Scientist: The target is the cell division protein FtsZ from Enterobacteriaceae: MFRWPGDIGRHEDEMTNYGTTTLPRTSVVPGMLVKYQGRTYRASANVGKGLYLFTLFERLRTTNDEIEVYLNQHGKPATH

The starting nanobody, numbered sequentially along its chain, is: QVQLVESGGGMVQPGGSLRLSCAASGFTFSSYEMSWVRRAPGKGPEWVSDISAGGDETYYADSVKGRFTISRDNAKNTLYLQMNSLKPEDTALYYCVKDEFPEQVAPISWGQGTQVTVSS

Predicted structure:
């Protein structure tokens, strides 16, 4: 079965959860996995208009001061 | 129904240039902010650039700032992305996206996109 590379939505269903932590929005970099309103997003650009968050099917931009991010197995923000 | 059709991609050597176009229909184009988003192999979607409805405010991801220029022609219902000094990291499918509302979850309707390949 052929799959489009980078389909993050399907991989998020099987992701190993090592917990989350809260960071200032200014500390979020592209590639971090963000928990927002009970859903998992990938962080993209973090600019003056805010932090961009994506899945395969949805996007949003947030100006929240604090962002909940997933951790990797080493207790650091998970990235991809 | 909203339709966005991307074109202008191709193969180019590092340092080269391409200009992407996005033809829009099915909505009042001049009333909406527009974005470019790209999807590289093995990676999720990445926001590239935004432009205001009137075209007077532009925003760029740090990875493309100074190299890419977003623009629009509201009389032609067309969005553009001028890409200069292209790098292998810019290799991706590029999509234009209608920006619905800030700070609300919005669906993405993916078209076919236009492929940009930067290789030696």
């Amino acid at each position: 079965m052929f799959r489009w590379p980078g389909d993050i939505g399907r991989h998020e269903d099987e992701m190993t959860n090592y917990g989350t932590t809260t960071l200032p929005r200014t500390s979020v970099v592209p590639g971090m996995l963000v928990k927002y309103q009970g859903r998992t997003y990938r962080a993209s650009a973090n600019v003056g208009k805010g932090l961009y968050l994506f899945t395969l099917f949805e996007r949003l931009r947030t100006t929240n001061d604090e962002i909940e991010v997933y951790l990797n197995q080493h207790g650091k923000p998970a990235t991809h | 129904q909203v339709q966005l059709v991307e074109s202008g991609g191709g193969m180019v050597q590092p340092g080269g240039s391409l200009r992407l176009s996005c033809a829009a229909s099915g909505f009042t184009f001049s009333s909406y902010e527009m974005s470019w988003v790209r999807r590289a192999p093995g990676k999720g979607p990445e926001w590239v650039s935004d432009i205001s409805a009137g075209g007077d405010e532009t925003y760029y991801a740090d990875s493309v700032k100074g190299r890419f220029t977003i623009s629009r022609d509201n009389a032609k219902n067309t969005l553009y992305l001028q890409m200069n000094s292209l790098k292998p990291e810019d290799t991706a499918l590029y999509y234009c996206v209608k920006d619905e509302f800030p700070e609300q979850v919005a669906p993405i309707s993916w078209g076919q996109g236009t492929q940009v390949t930067v290789s030696s």

Colleague: All structures and binding outcomes here are computed predictions, not laboratory measurements.

Scientist: With the starting nanobody as the template, does Val105Tyr plus Ile108Leu improve the fit to the target?

Colleague: No, predicted binding worsens sharply. In the template's CDR3, Val105 rests against target Glu58, while Ile108 contacts target Phe54, Phe57, Glu58 and Arg59 and pairs backbones with Phe57. The new design has no reliable pose, and neither substitution can be singled out.

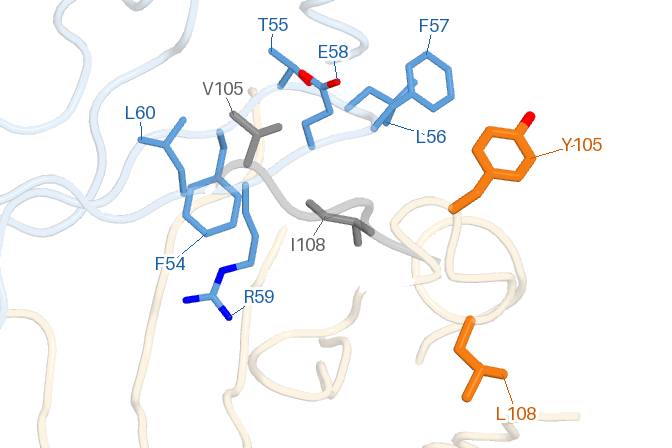
Val105Tyr and Ile108Leu are overlaid on the template's pose near target Phe54, Phe57 and Glu58, with old side chains gray, new ones orange and target residues blue. The close-ups each come from a single predicted structure, whose polar contacts are dashed; the text follows the consensus of the predictions, so the two can differ.

Scientist: Does Glu33Gln with Val105Lys bind more tightly or more loosely than the template?

Colleague: More loosely, in the prediction. Glu33 in CDR1 forms a salt bridge with target Lys49, which neutral glutamine cannot keep. The new lysine could in principle pair with target Glu58, but no dependable pose shows whether it does.

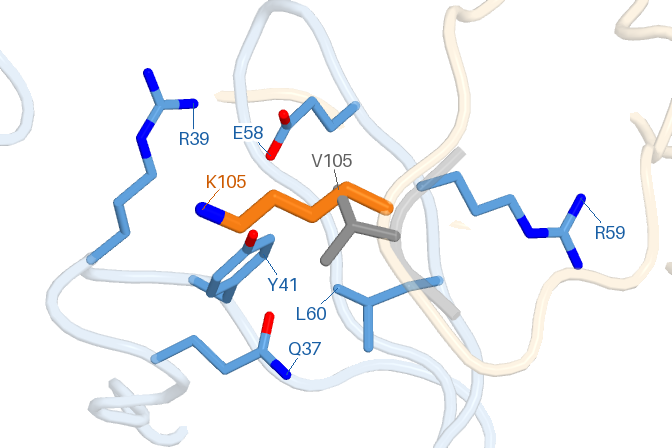
Val105Lys is shown with target Arg39, Tyr41 and Glu58.

Scientist: Describe how Val105Asp alone compares with the template.

Colleague: It is predicted to bind far more weakly. Its placement is uncertain, but it puts an acid where valine touches target Glu58, so charge repulsion is a plausible cause.

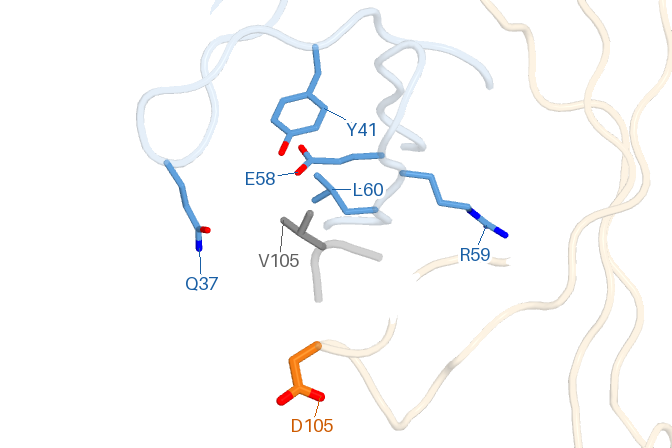
Val105Asp is overlaid on the template's pose near target Glu58 and Leu60.

Scientist: Say whether Glu103Leu with Gln104Tyr raises binding.

Colleague: It doesn't; it lowers predicted binding greatly. In CDR3, Glu103 pairs backbones with target Arg61, lies against Thr62 and Thr63, and hydrogen-bonds to Thr63. Binder Gln104 only grazes target Arg59 and Leu60. Leucine may suit the polar threonine patch poorly, though the new contacts are unresolved and tyrosine could contribute.

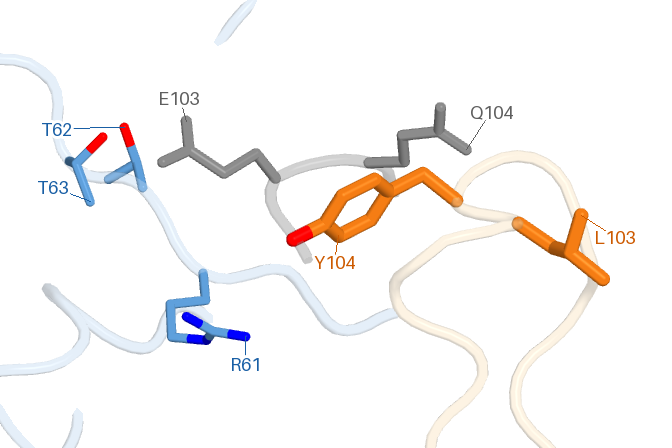
Glu103Leu and Gln104Tyr are overlaid on the template's pose beside target Arg61, Thr62 and Thr63.

Scientist: Predict the direction in which Asp99Tyr shifts affinity.

Colleague: Downward; modelled affinity drops. Asp99 in CDR3 makes a salt bridge with target Arg59. No clear pose emerges with tyrosine, but trading a small acid for a bulky neutral ring presumably forfeits that attraction.

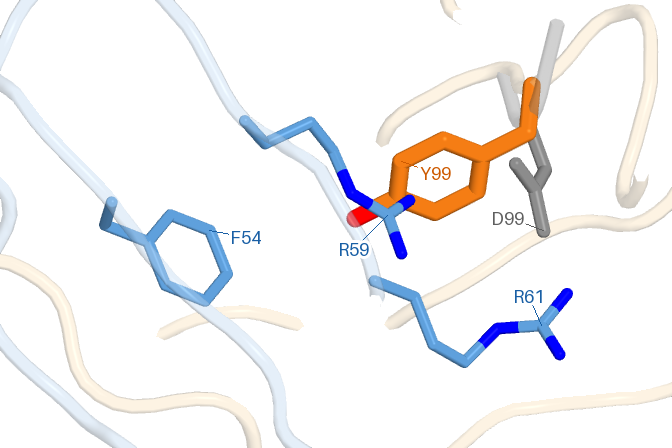
Asp99Tyr is overlaid on the template's pose near target Phe54, Arg59 and Arg61.

Scientist: Does Pro107Tyr with Ile108Ala improve complementarity?

Colleague: No, computed binding worsens. Pro107 in CDR3 only brushes target Phe57 and Glu58, but it may stiffen the loop. Alanine probably cannot fill the space binder Ile108 occupies beside target Phe54. Either could matter, and the new arrangement is uncertain.

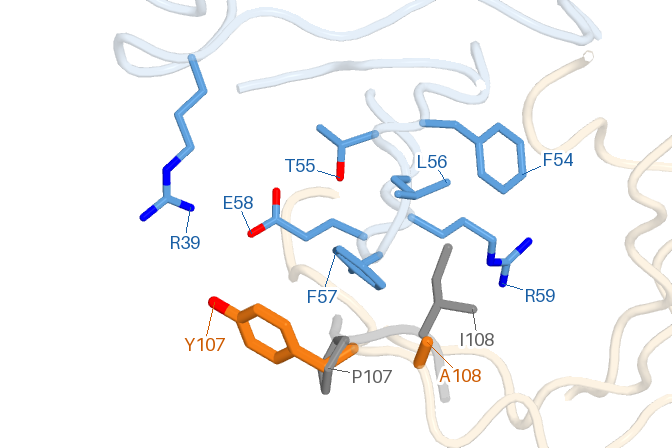
Pro107Tyr and Ile108Ala are shown with target Phe54, Phe57 and Glu58.

Scientist: Does Glu33Ile hold the target more tightly or more loosely than the template does?

Colleague: More loosely, by prediction. There is no trustworthy pose, but isoleucine cannot replace the salt bridge to target Lys49. As a lone substitution, it gives more direct evidence that binder position 33 favors an acid.

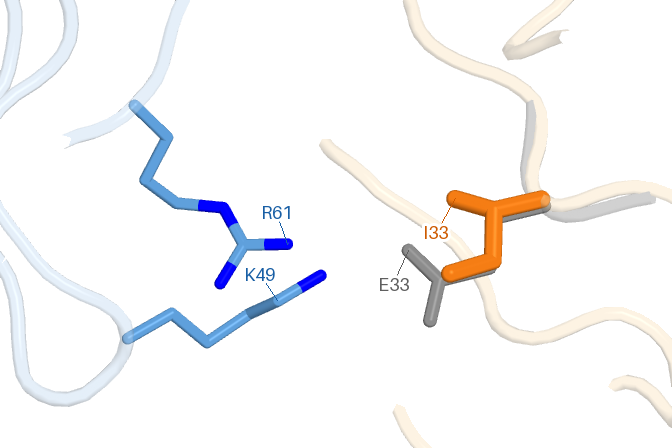
Glu33Ile is overlaid on the template's pose near target Lys49 and Arg61.

Scientist: Describe how Asp50Thr with Glu103Leu binds.

Colleague: It is expected to bind far more weakly than the template. Asp50 in CDR2 forms a salt bridge with target Lys49 and a hydrogen bond with Tyr52, while binder Glu103 bonds to target Thr63. Removing both acids may weaken two separate polar patches, although the design cannot be placed reliably.

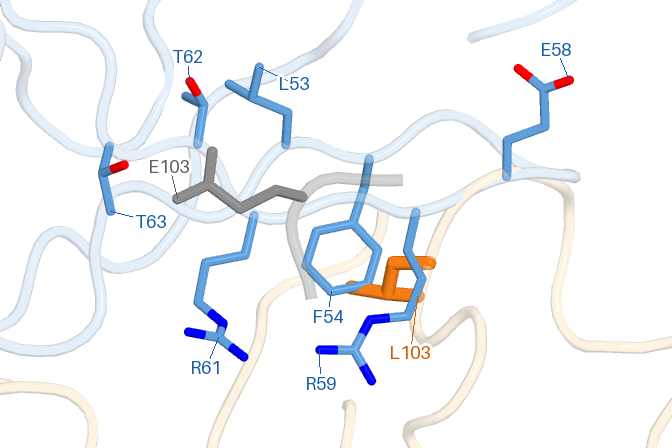
Glu103Leu is overlaid on the template's pose near target Arg61, Thr62 and Thr63.

Scientist: Say whether Ser35Pro with Asp50Ala raises binding.

Colleague: It doesn't; predicted binding falls steeply. Ser35 in CDR1 hydrogen-bonds to target Arg59. Proline lacks that hydroxyl and may distort the backbone, while alanine cannot make the aspartate's bonds to target Lys49 and Tyr52. Without a settled pose, both explanations remain inferences.

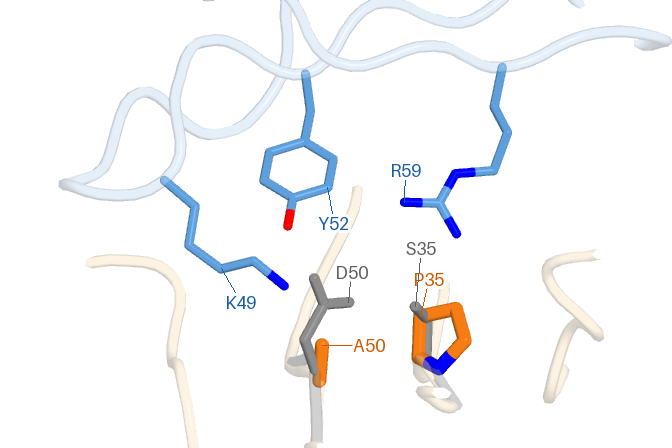
Ser35Pro and Asp50Ala are overlaid on the template's pose near target Lys49, Tyr52 and Arg59.

Scientist: Which way does Val105Tyr with Pro107Tyr shift affinity?

Colleague: Downward; affinity is expected to drop. Two compact CDR3 residues near target Glu58 become large rings, which might crowd the interface or reshape the loop. The modelled placement is too uncertain to tell.

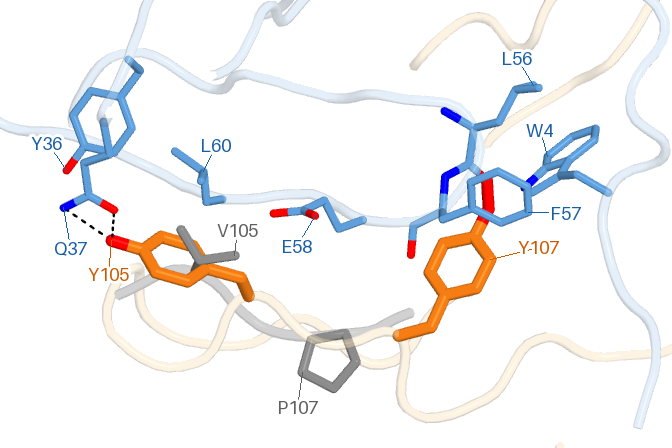
Val105Tyr and Pro107Tyr are shown with target Phe57, Glu58 and Leu60.

Scientist: Does Val105Arg improve complementarity?

Colleague: Yes, predicted binding improves, and this design becomes the template. Arginine keeps valine's contact with target Glu58 and adds a salt bridge to it, which seems to outweigh lying against the like-charged target Arg39. Elsewhere, binder Val97 and Ala106 gain packing against target Arg59, while binder Glu103 loses its packing against target Thr63.

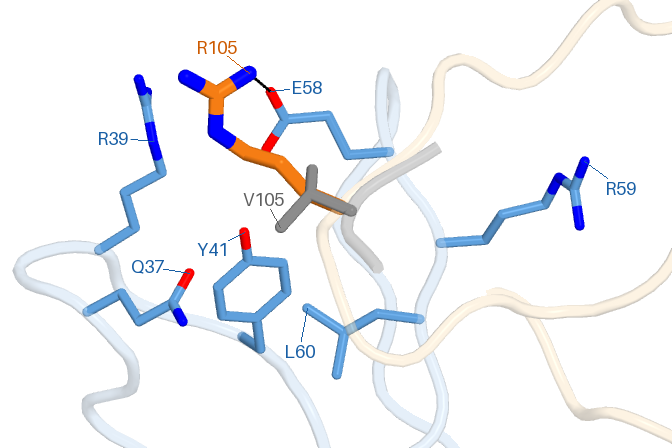
Val105Arg is shown with target Arg39 and Glu58.

Scientist: Does Phe101Val with Ile108Tyr bind more tightly or more loosely than this new template?

Colleague: Far more loosely, as modelled. In this template, Phe101 of CDR3 lies against target Tyr52, Phe54, Arg59 and Leu60, whereas valine makes no lasting contact. Binder Tyr108 keeps the backbone bond to target Phe57 but touches Leu56 instead of Phe54. Binder Ala106 also loses its packing against target Arg59, although binder Glu100 gains a backbone hydrogen bond to target Arg61.

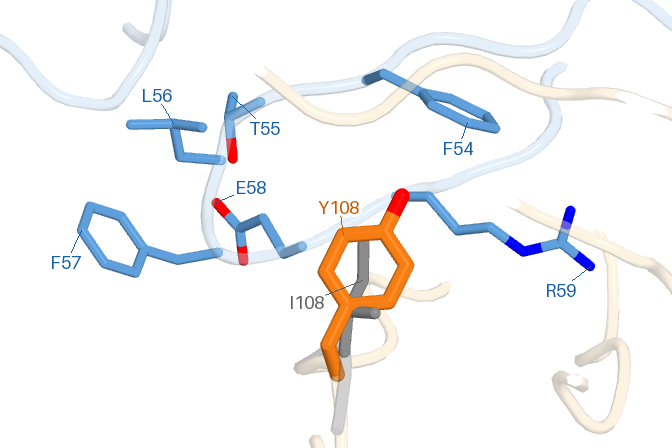
Ile108Tyr is shown with target Phe54, Leu56 and Phe57.

Scientist: Describe how Phe101Ile with Ala106Trp compares with the template.

Colleague: Its computed binding is far weaker. Isoleucine holds none of the phenylalanine's contacts. Tryptophan keeps the backbone bond to target Arg59 but loses alanine's packing there, perhaps because it is too large. The bond from binder Glu100 to target Arg61 appears again, and binder Arg105 reaches target Tyr41, apparently without compensating.

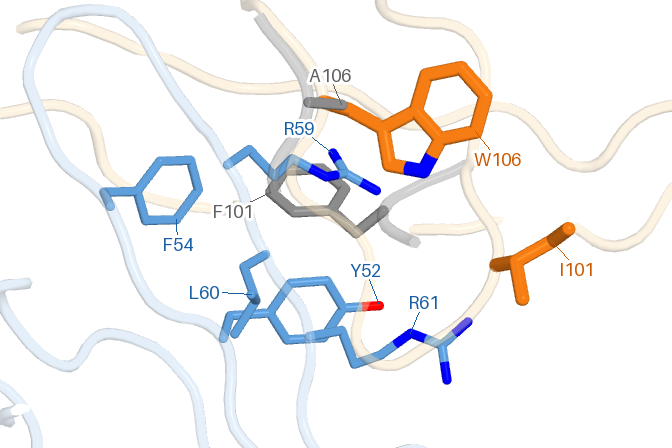
Phe101Ile and Ala106Trp are shown with target Tyr52, Phe54 and Arg59.

Scientist: Say whether Phe101Pro with Ala106Thr raises binding.

Colleague: It does in the prediction, and both substitutions join the template. Proline only skims target Arg61, while threonine keeps both the backbone bond and the packing with target Arg59. Binder Glu100 again bonds to target Arg61, but binder Arg105 loses its salt bridge and packing with target Glu58. So the phenylalanine ring is dispensable here. Proline may favorably constrain the loop, but the contacts don't explain the gain, and neither substitution earns sole credit.

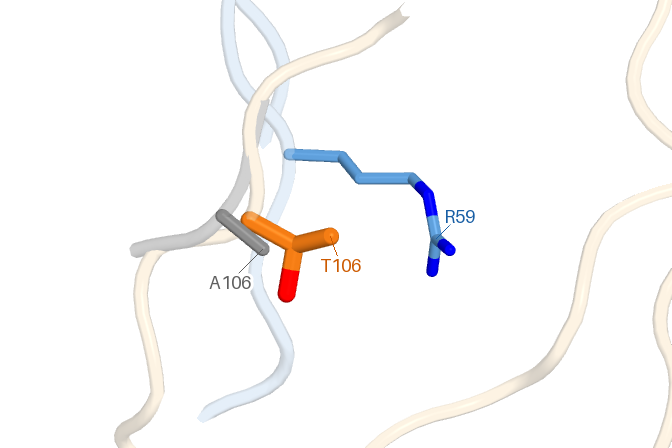
Ala106Thr is shown with target Arg59.

Scientist: Predict how Tyr59Trp with Arg105Val shifts affinity.

Colleague: Upward; predicted affinity rises, making this the template. In CDR2, Tyr59 touches target Lys49, and the larger tryptophan also covers target Val47. The restored valine sits against target Glu58 and Leu60. The arginine it replaces has no salt bridge left yet stays near target Arg39, so removing it may relieve repulsion. Either substitution, or both, could be responsible.

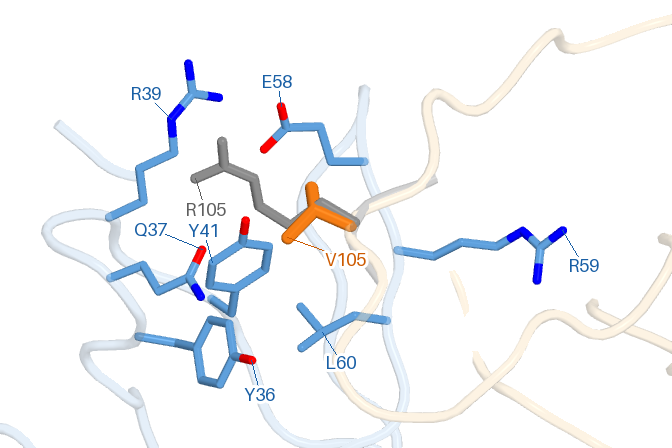
Arg105Val is shown with target Arg39, Glu58 and Leu60.

Scientist: Does Asp99Val with Pro107Arg improve complementarity?

Colleague: No, modelled binding worsens greatly. Binder Asp99 now forms salt bridges with target Lys49 and Arg61, whereas valine makes only glancing contacts. Arginine at 107, like proline, hardly meets the target. Binder Ser35 regains its hydrogen bond to target Arg59, but binder Thr106 loses its packing there. The missing acid is a plausible cause, though the loop's proline is gone too.

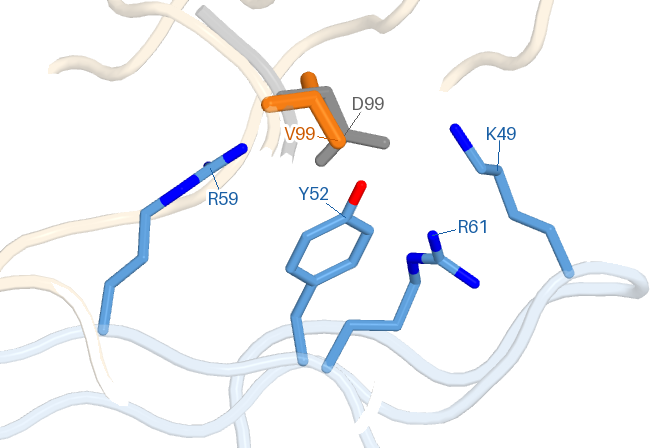
Asp99Val is shown with target Lys49, Tyr52, Arg59 and Arg61.

Scientist: Which design ranks highest overall?

Colleague: The one carrying Tyr59Trp, Phe101Pro and Ala106Thr, with valine back at 105. It has a confidently modelled interface and is predicted to bind far better than the start: QVQLVESGGGMVQPGGSLRLSCAASGFTFSSYEMSWVRRAPGKGPEWVSDISAGGDETWYADSVKGRFTISRDNAKNTLYLQMNSLKPEDTALYYCVKDEPPEQVTPISWGQGTQVTVSS

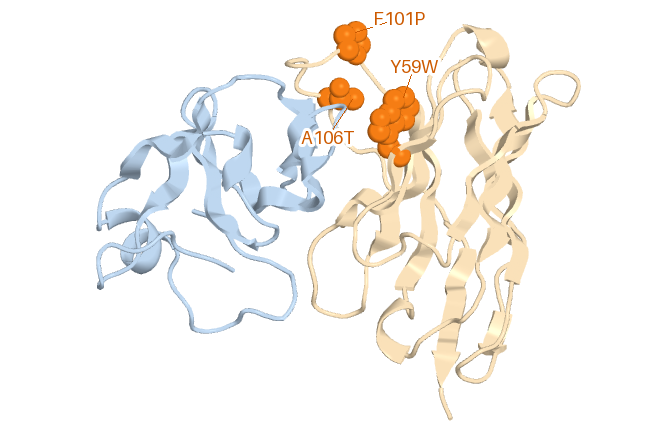
The whole final complex shows the target in pale blue and the binder in pale orange, with side chains that differ from the start as orange spheres.

Scientist: What does this target want from a binder?

Colleague: The predictions favor acids at binder positions 33, 50 and 99 around target Lys49, with Asp99 also reaching target Arg61. They favor a CDR3 whose backbone pairs at 103, 106 and 108 with target Arg61, Arg59 and Phe57. Along it, the preferred side chains are glutamate at 103 for target Tyr36, Thr62 and Thr63, a small residue such as threonine at 106 together with proline at 101, and isoleucine at 108 against target Phe54.

Binder Trp59 and Val105 do well together, while arginine at 105 helps in a setting where it reaches target Glu58. The unvaried framework residues Val37, Pro45 and Trp47 also cover target Phe54, and binder Trp110 bonds to the backbone of target Leu56.

The predictions disfavor removing the interface acids or adding one at 105. Designs with large aromatics at 105 to 108, or leucine or alanine at 108, also fare worse, though that evidence comes only from paired substitutions.